# Reshaping a nanobody against a ribonuclease P protein

The target was the protein component of ribonuclease P from Planctomycetia, and the starting design was a nanobody (VHH). All structures were predicted, and each outcome came from comparing modelled interfaces rather than from measurement.

Target sequence: MTDNRFPPQRRLRSREDFAIFYADHLHAADEVLVLLARRNGRDVTRLGLSVSRKVGNAVERNRWKRRLREVFRQCQADLPPGLDLVIRPRKGAACDYHAIRRSLLPLVRRAARKLQHASK

Starting design: EVQLVESGGGLVQPGGSLRLSCAASGFTSSPPVMAWFRQAPGKEREFVAESFLGGSINYGASVVGRFTMSRDDSKNTVYLQMNSLRAEDTAVYYCAALYFDDSDYVRLYWGQGTLVTVSS

Predicted starting complex, target first:
Amino acid sequence: MTDNRFPPQRRLRSREDFAIFYADHLHAADEVLVLLARRNGRDVTRLGLSVSRKVGNAVERNRWKRRLREVFRQCQADLPPGLDLVIRPRKGAACDYHAIRRSLLPLVRRAARKLQHASK
Amino acid sequence: EVQLVESGGGLVQPGGSLRLSCAASGFTSSPPVMAWFRQAPGKEREFVAESFLGGSINYGASVVGRFTMSRDDSKNTVYLQMNSLRAEDTAVYYCAALYFDDSDYVRLYWGQGTLVTVSS
Repeated sequence: MTDNRFPPQRRLRSREDFAIFYADHLHAADEVLVLLARRNGRDVTRLGLSVSRKVGNAVERNRWKRRLREVFRQCQADLPPGLDLVIRPRKGAACDYHAIRRSLLPLVRRAARKLQHASK
Repeated sequence: EVQLVESGGGLVQPGGSLRLSCAASGFTSSPPVMAWFRQAPGKEREFVAESFLGGSINYGASVVGRFTMSRDDSKNTVYLQMNSLRAEDTAVYYCAALYFDDSDYVRLYWGQGTLVTVSS
């Protein structure tokens, strides 16, 4: 609805393109985090952060970034390798190390399994 | 309202260079994925390049080594530097983005395209 503002004839074959585009990218969410993941073809999982202004001012957003990076660093050995991750805290979630850790591990593991299935 | 606007297309001789830009507006944070696709007359859409937030950039096999994608997050703009252009690079080039909306859904957006013609 809001994501397709140009005339249909200007779209590439958008349904098929959409399916192909999302075959390499998986999103998952719970009440704390939203994540987008893809396989990166490398041996390590890498982190990008998308912290919305909705979660707070610059100080609060920087606190979120620091806490997310800390959780990622502490969990990295337990995460599936070979993923590029973008992680976004949800509006209203508490910036709490343990809540983030409980969210991150299952979400990333779920995404990794789904990406393996989607490969064929 | 979210919009992607490509620019920089034009006529160029084989072996030449051209730089495309895609300005993104209406986003409250950097999109986790920005990408370039192209469509030559009578052909299916072809993946060109993708930038995943966090630094991962991937290229299509037909352009690797000749094209370089970059992002400027301060301007919400991505670029495609196209070097060593060939006649087969003639196409309409489209910018695409995956974006987390205000409700944390992932949405796909497309630009209108910019024409690149490589000919003597």

Numbering is sequential along each chain, not by antibody convention. The binder initially rested F52 (CDR2) and F100 (CDR3) on the target's strands, around V34, L36 and V86. Binder E50 formed a salt bridge with target R38, as did binder D104 with target K54, R88 and R90. Most rounds shifted the pose, and all combined substitutions, so the explanations are inferences.

## Round 1: S29D and V33I

In CDR1, S29 hydrogen-bonded to target R88, while V33 grazed target F21, H25 and L36. Computed binding went up, and both substitutions were kept. D29 lost the hydrogen bond and I33 only brushed target L26, so the contacts did not explain the gain.

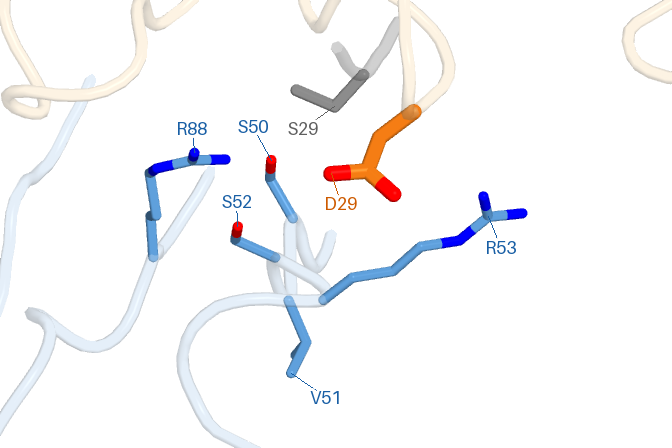
S29D near target S52, R53 and R88, with the old side chain gray, the new one orange and target residues blue. Only one of the repeated predictions is pictured each time, with dashes for its possible hydrogen bonds; a bond that most other predictions lack is treated as absent in the text.

## Round 2: N58S and V106S

N58 in CDR2 lightly touched target R39 and N40, and V106 in CDR3 rested on target H27. The pair was predicted to be damaging and was dropped. Neither serine made firm contact, suggesting a cost for giving up nonpolar packing.

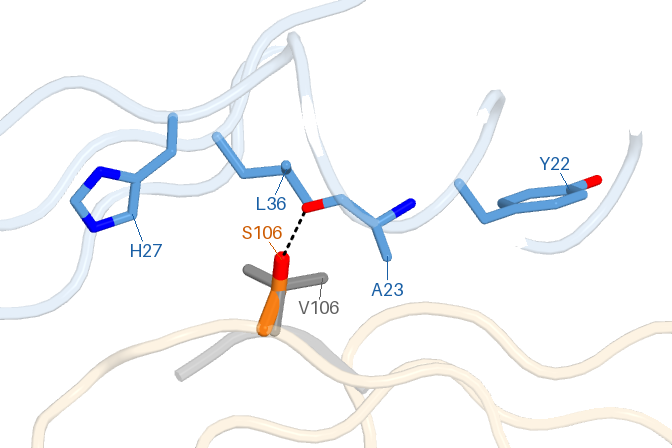
V106S beside target Y22, A23, H27 and L36.

## Round 3: F100W, D101Y and D104E

In CDR3, F100 covered target V34, L36, S50 and R88, D101 grazed target K54 and R88, and D104 held its salt bridges. Computed binding went down, leaving the running best unchanged. W100 kept the packing, but Y101 found no steady partner. E104 lost the bridges despite its unchanged charge, so side-chain length may have mattered.

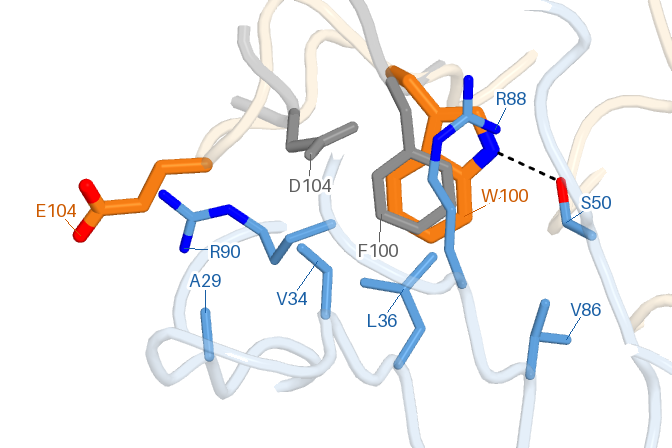
F100W and D104E with target V34, S50, R88 and R90.

## Round 4: S56D and Y99D

S56 in CDR2 hydrogen-bonded to target R42 and D84, whereas Y99 in CDR3 had no stable contact. The variant was expected to be a stronger binder and became the running best. D56 formed salt bridges with target R42 and R46, a plausible source of the gain. D99 stayed unengaged, though its charge may have suited this basic target.

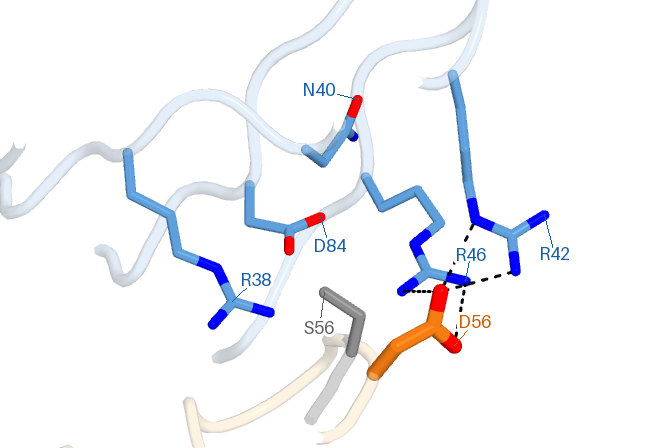
S56D among target R38, R42, R46 and D84.

## Round 5: L53F and Y109K

L53 in CDR2 lay against target G48, S50 and V86, while Y109 in CDR3 skimmed target R5. Computed binding fell sharply, and both substitutions were discarded. F53 no longer packed against target S50, and K109 had no lasting contact. Perhaps the ring fitted poorly, or the target repelled the added positive charge.

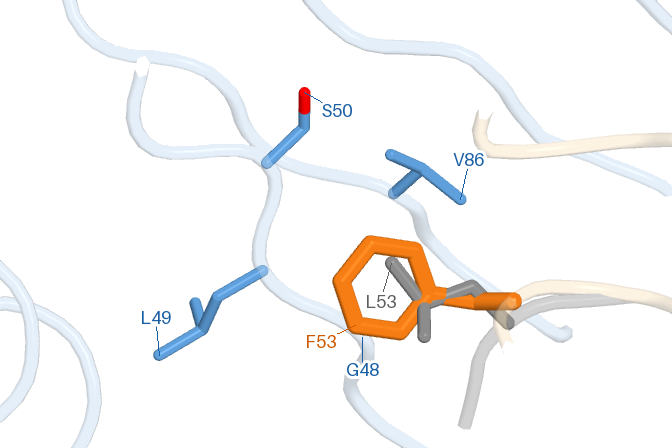
L53F next to target G48, S50 and V86.

## Round 6: F52L and F100Y

Binder F52 spanned target H25, L36 to R38 and D84 to V86; binder F100 covered target V34, L36, V86 and R88. Predicted to be severely damaging, the pair was rejected. L52 retained only target D84 and V86, and Y100 lost target V86. Leucine probably could not fill the ring's broad site.

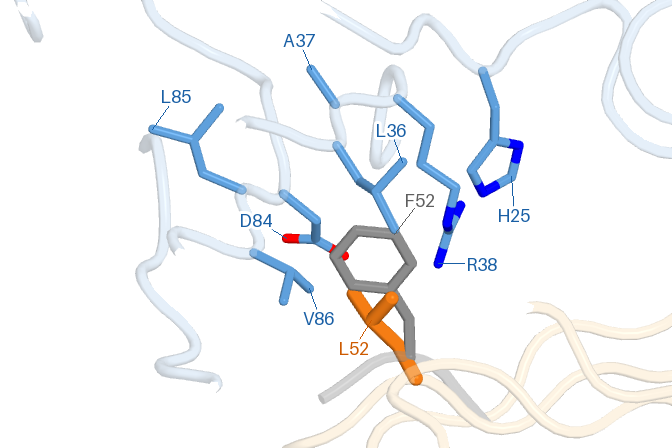
F52L with target H25, L36, R38, D84 and V86.

## Round 7: F52M and F100Q

The same two binder rings on the target's strands were replaced with flexible side chains. The result was expected to be a much weaker binder and was set aside. M52 kept most contacts but lost target H25, while Q100 lost target L36 and V86. Neighbouring binder L53 also lost packing, suggesting that the whole patch loosened.

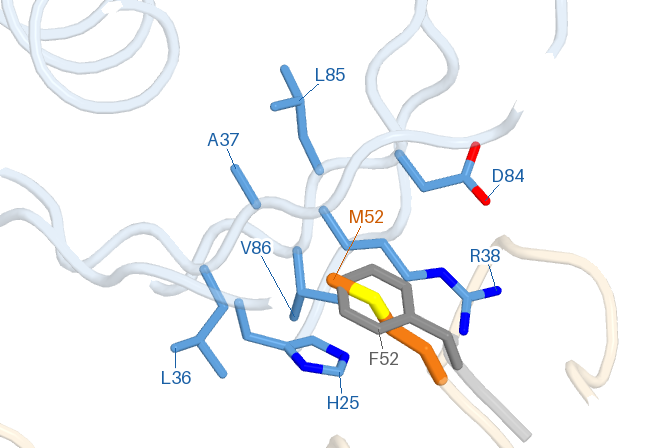
F52M with target H25, L36, R38 and V86.

## Round 8: T28Y and F100S

T28 in CDR1 made a backbone hydrogen bond with target R53, and binder F100 occupied its largely nonpolar site. Computed binding declined, so neither substitution was kept. Y28 added packing against target R53 and K54, but S100 made only a backbone hydrogen bond with target R88. Losing the buried ring likely outweighed the addition.

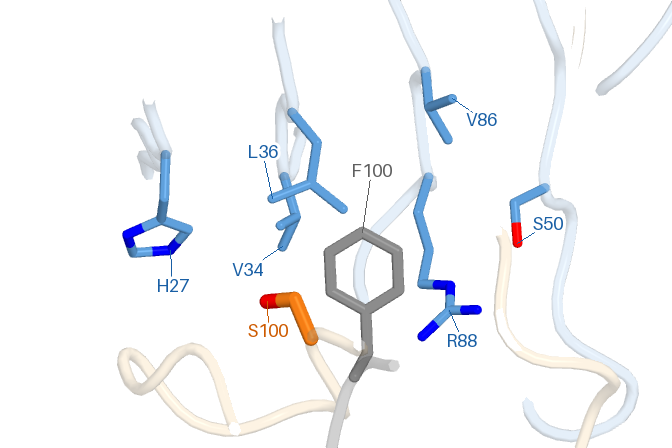
F100S near target V34, L36, V86 and R88.

## Round 9: L98I, S103E and V106L

In CDR3, L98 touched target F18 and L36, S103 brushed target R90, and V106 met target H27 and L36. The trio was predicted to be advantageous and entered the running best.

I98 packed against target L12 and F21, and E103 formed a salt bridge with target R11. L106 kept valine's partners, reached target L12 and F18, and made a backbone-to-backbone hydrogen bond with that L12. Fuller hydrophobic packing and charge pairing may both have helped.

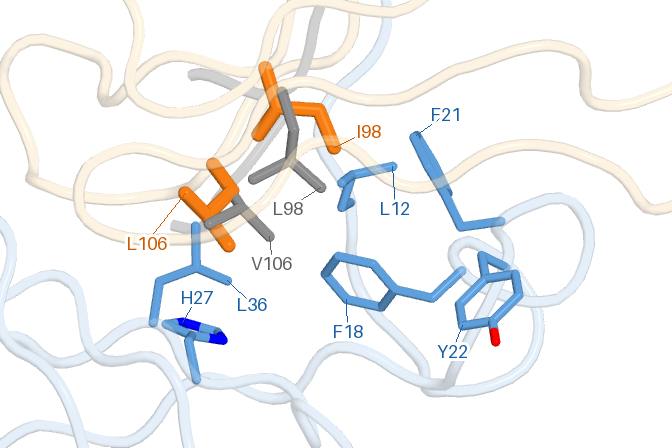
V106L and L98I among target L12, F18, F21, H27 and L36.

## Round 10: D101Y and L106Q

Binder D101 now formed a salt bridge with target R11, while binder L106 sat against target L12, F18, H27 and L36. Computed binding dropped steeply, and the running best stood. Y101 lost the bridge, and Q106 moved toward target Y22, keeping only H27 of leucine's partners. A polar amide probably suited the hydrophobic site poorly.

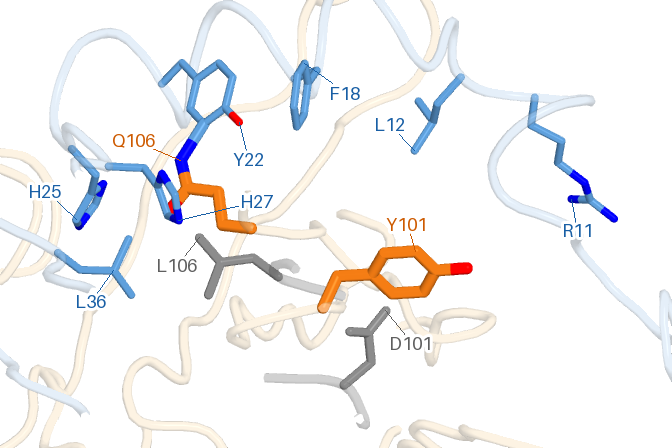
L106Q and D101Y with target R11, L12, F18, Y22 and H27.

## Round 11: G54P and I98E

G54 in CDR2 skirted target R46 to G48 and D84; binder I98 rested on target L12 and F21. This variant was discarded as a far weaker predicted binder. P54 packed where glycine had only grazed, but E98 had no steady contact. Charge at a nonpolar site, or a proline-stiffened loop, could explain the loss.

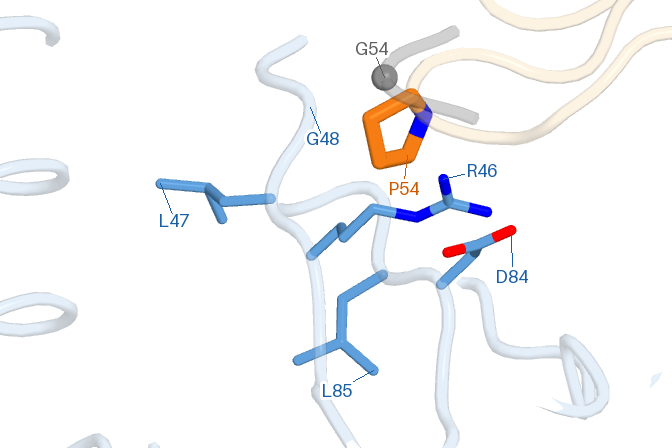
G54P beside target R46, L47, G48 and D84.

## Round 12: N58D, D104W and Y105G

Binder N58 and Y105 leaned on target Y22 and R11 respectively, and binder D104 paired with target K54, R88 and R90. Computed binding went down, and none was carried forward. W104 packed against target A29, D30 and R90, which apparently could not offset the missing salt bridges and the faint contacts of binder D58 and G105.

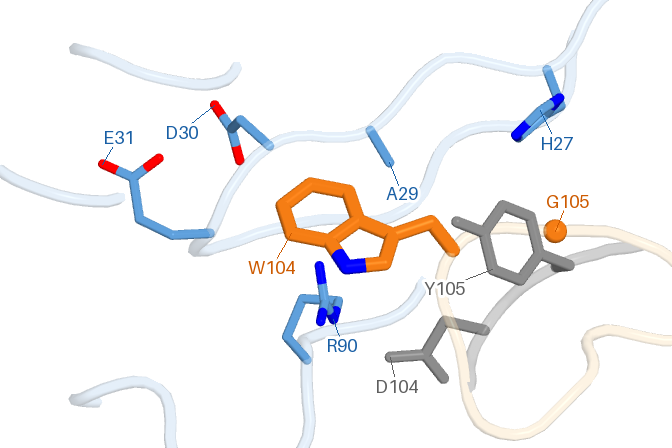
D104W and Y105G near target H27, A29, D30 and R90, with the old binder laid onto the new pose.

## Round 13: F52Y, G54S and L108Q

Binder F52 filled its broad site, with G54 at the edge. In CDR3, L108 touched target L12 and paired backbones with target R10. The set was predicted to be highly damaging and was dropped. Y52 and S54 gained hydrogen bonds to target R38 and D84 respectively, but the ring lost most of its packing, and Q108 left both of leucine's partners. The new polar contacts seemed a poor exchange.

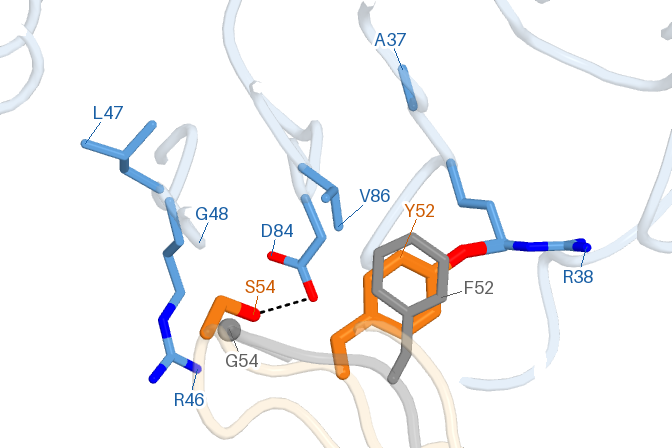
F52Y and G54S with target R38, R46, D84 and V86.

## Round 14: Y105I and L106Y

Binder Y105 lay against target R11, and binder L106 held target L12 through both side chain and backbone. A large fall in computed binding ruled out the pair. I105 made no stable contact, while Y106 kept target F18, H27 and L36 but lost L12. Tyrosine may have been too bulky to preserve the backbone pairing.

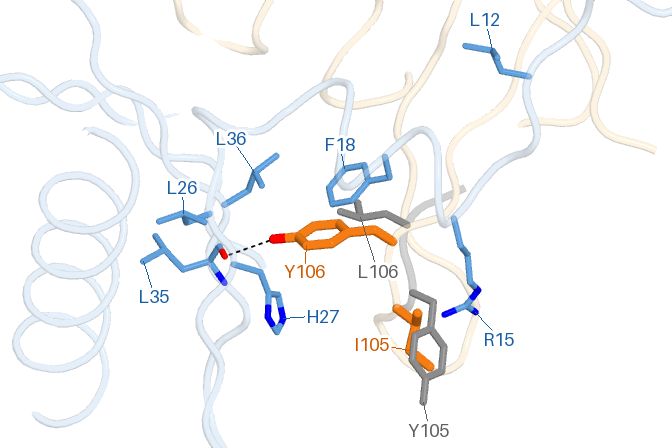
L106Y and Y105I near target L12, F18, H27 and L36.

## Round 15: G55K and L108V

G55 in CDR2 grazed target R38, R46 and D84, while binder L108 engaged target R10 and L12. The variant was expected to bind more weakly and was not kept. K55 gained contacts but put positive charge beside target R46, and V108 moved to target D17. Repulsion and lost backbone pairing were both plausible causes.

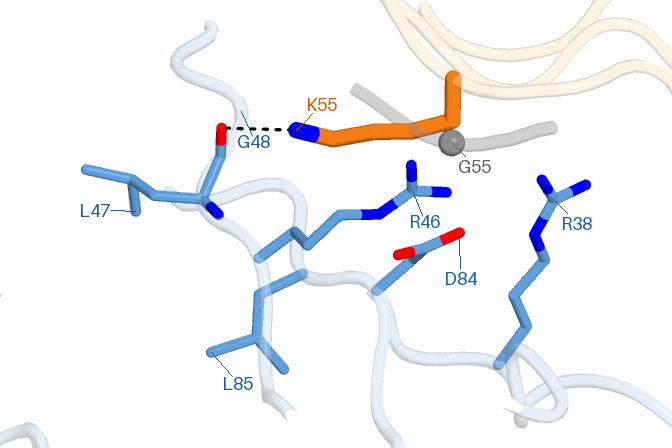
G55K beside target R38, R46, L47 and D84.

## Round 16: N58P and F100Q

Binder N58 touched target Y22, and binder F100 covered target V34, S50, V86 and R88. Computed binding went far down, so the running best remained. P58 only brushed target R38; Q100 hydrogen-bonded to target H27 but packed against just V34 and L36. Glutamine again seemed an inadequate replacement for the ring.

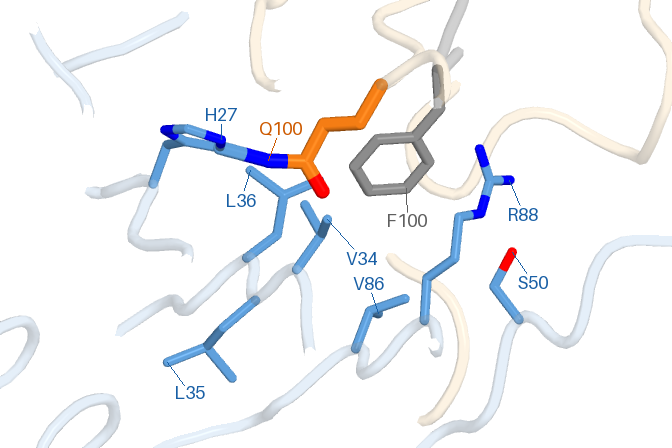
F100Q among target H27, V34, L36, V86 and R88.

## Round 17: P32L, D56S and E103S

P32 in CDR1 sat on target L36 and V86. Binder D56 paired with target R42 and R46, and binder E103 with target R11. The combination was predicted to be very damaging and was rejected. L32 lost target L36, and the serines gave up the salt bridges, consistent with a role for those acids without isolating it.

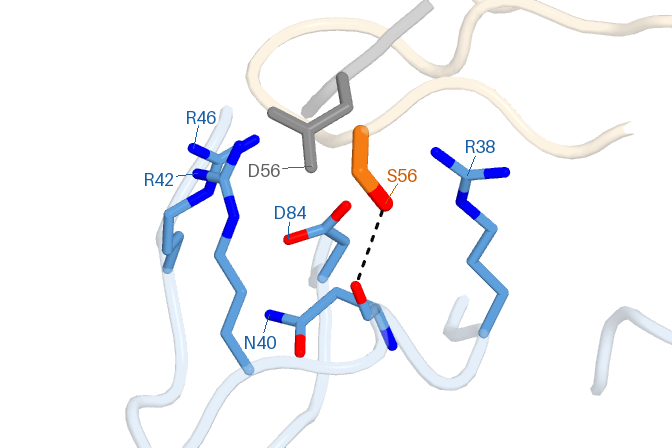
D56S with target R38, R42, R46 and D84.

## The final design

The overall best came from round 9 and carried S29D, V33I, S56D, L98I, Y99D, S103E and V106L. It was expected to be a much stronger binder than the start, with a confidently predicted interface.

Final design: EVQLVESGGGLVQPGGSLRLSCAASGFTDSPPIMAWFRQAPGKEREFVAESFLGGDINYGASVVGRFTMSRDDSKNTVYLQMNSLRAEDTAVYYCAAIDFDDEDYLRLYWGQGTLVTVSS

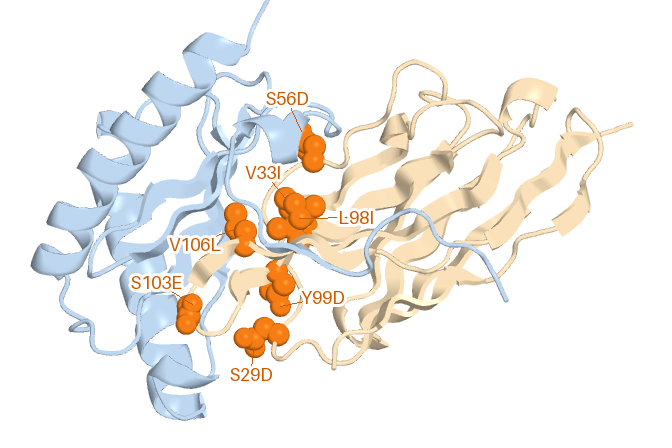
The final complex, with the target pale blue, the binder pale orange and side chains that differ from the start as orange spheres.

## What this target wants

The predictions favored phenylalanine at binder positions 52 and 100, covering the target's strands alongside binder P32 and L53. They also favored aliphatic side chains at 98, 106 and 108 around target L12, with both leucines pairing backbones with the target.

Around this core, the preferred binder offered acids to basic target residues: D56 to R42 and R46, D101 and E103 to R11, and D104 to K54, R88 and R90.

Although no substitution was tested alone, the predictions argued against replacing either phenylalanine, making the aliphatic positions polar, removing paired acids or placing positive charge near target R46.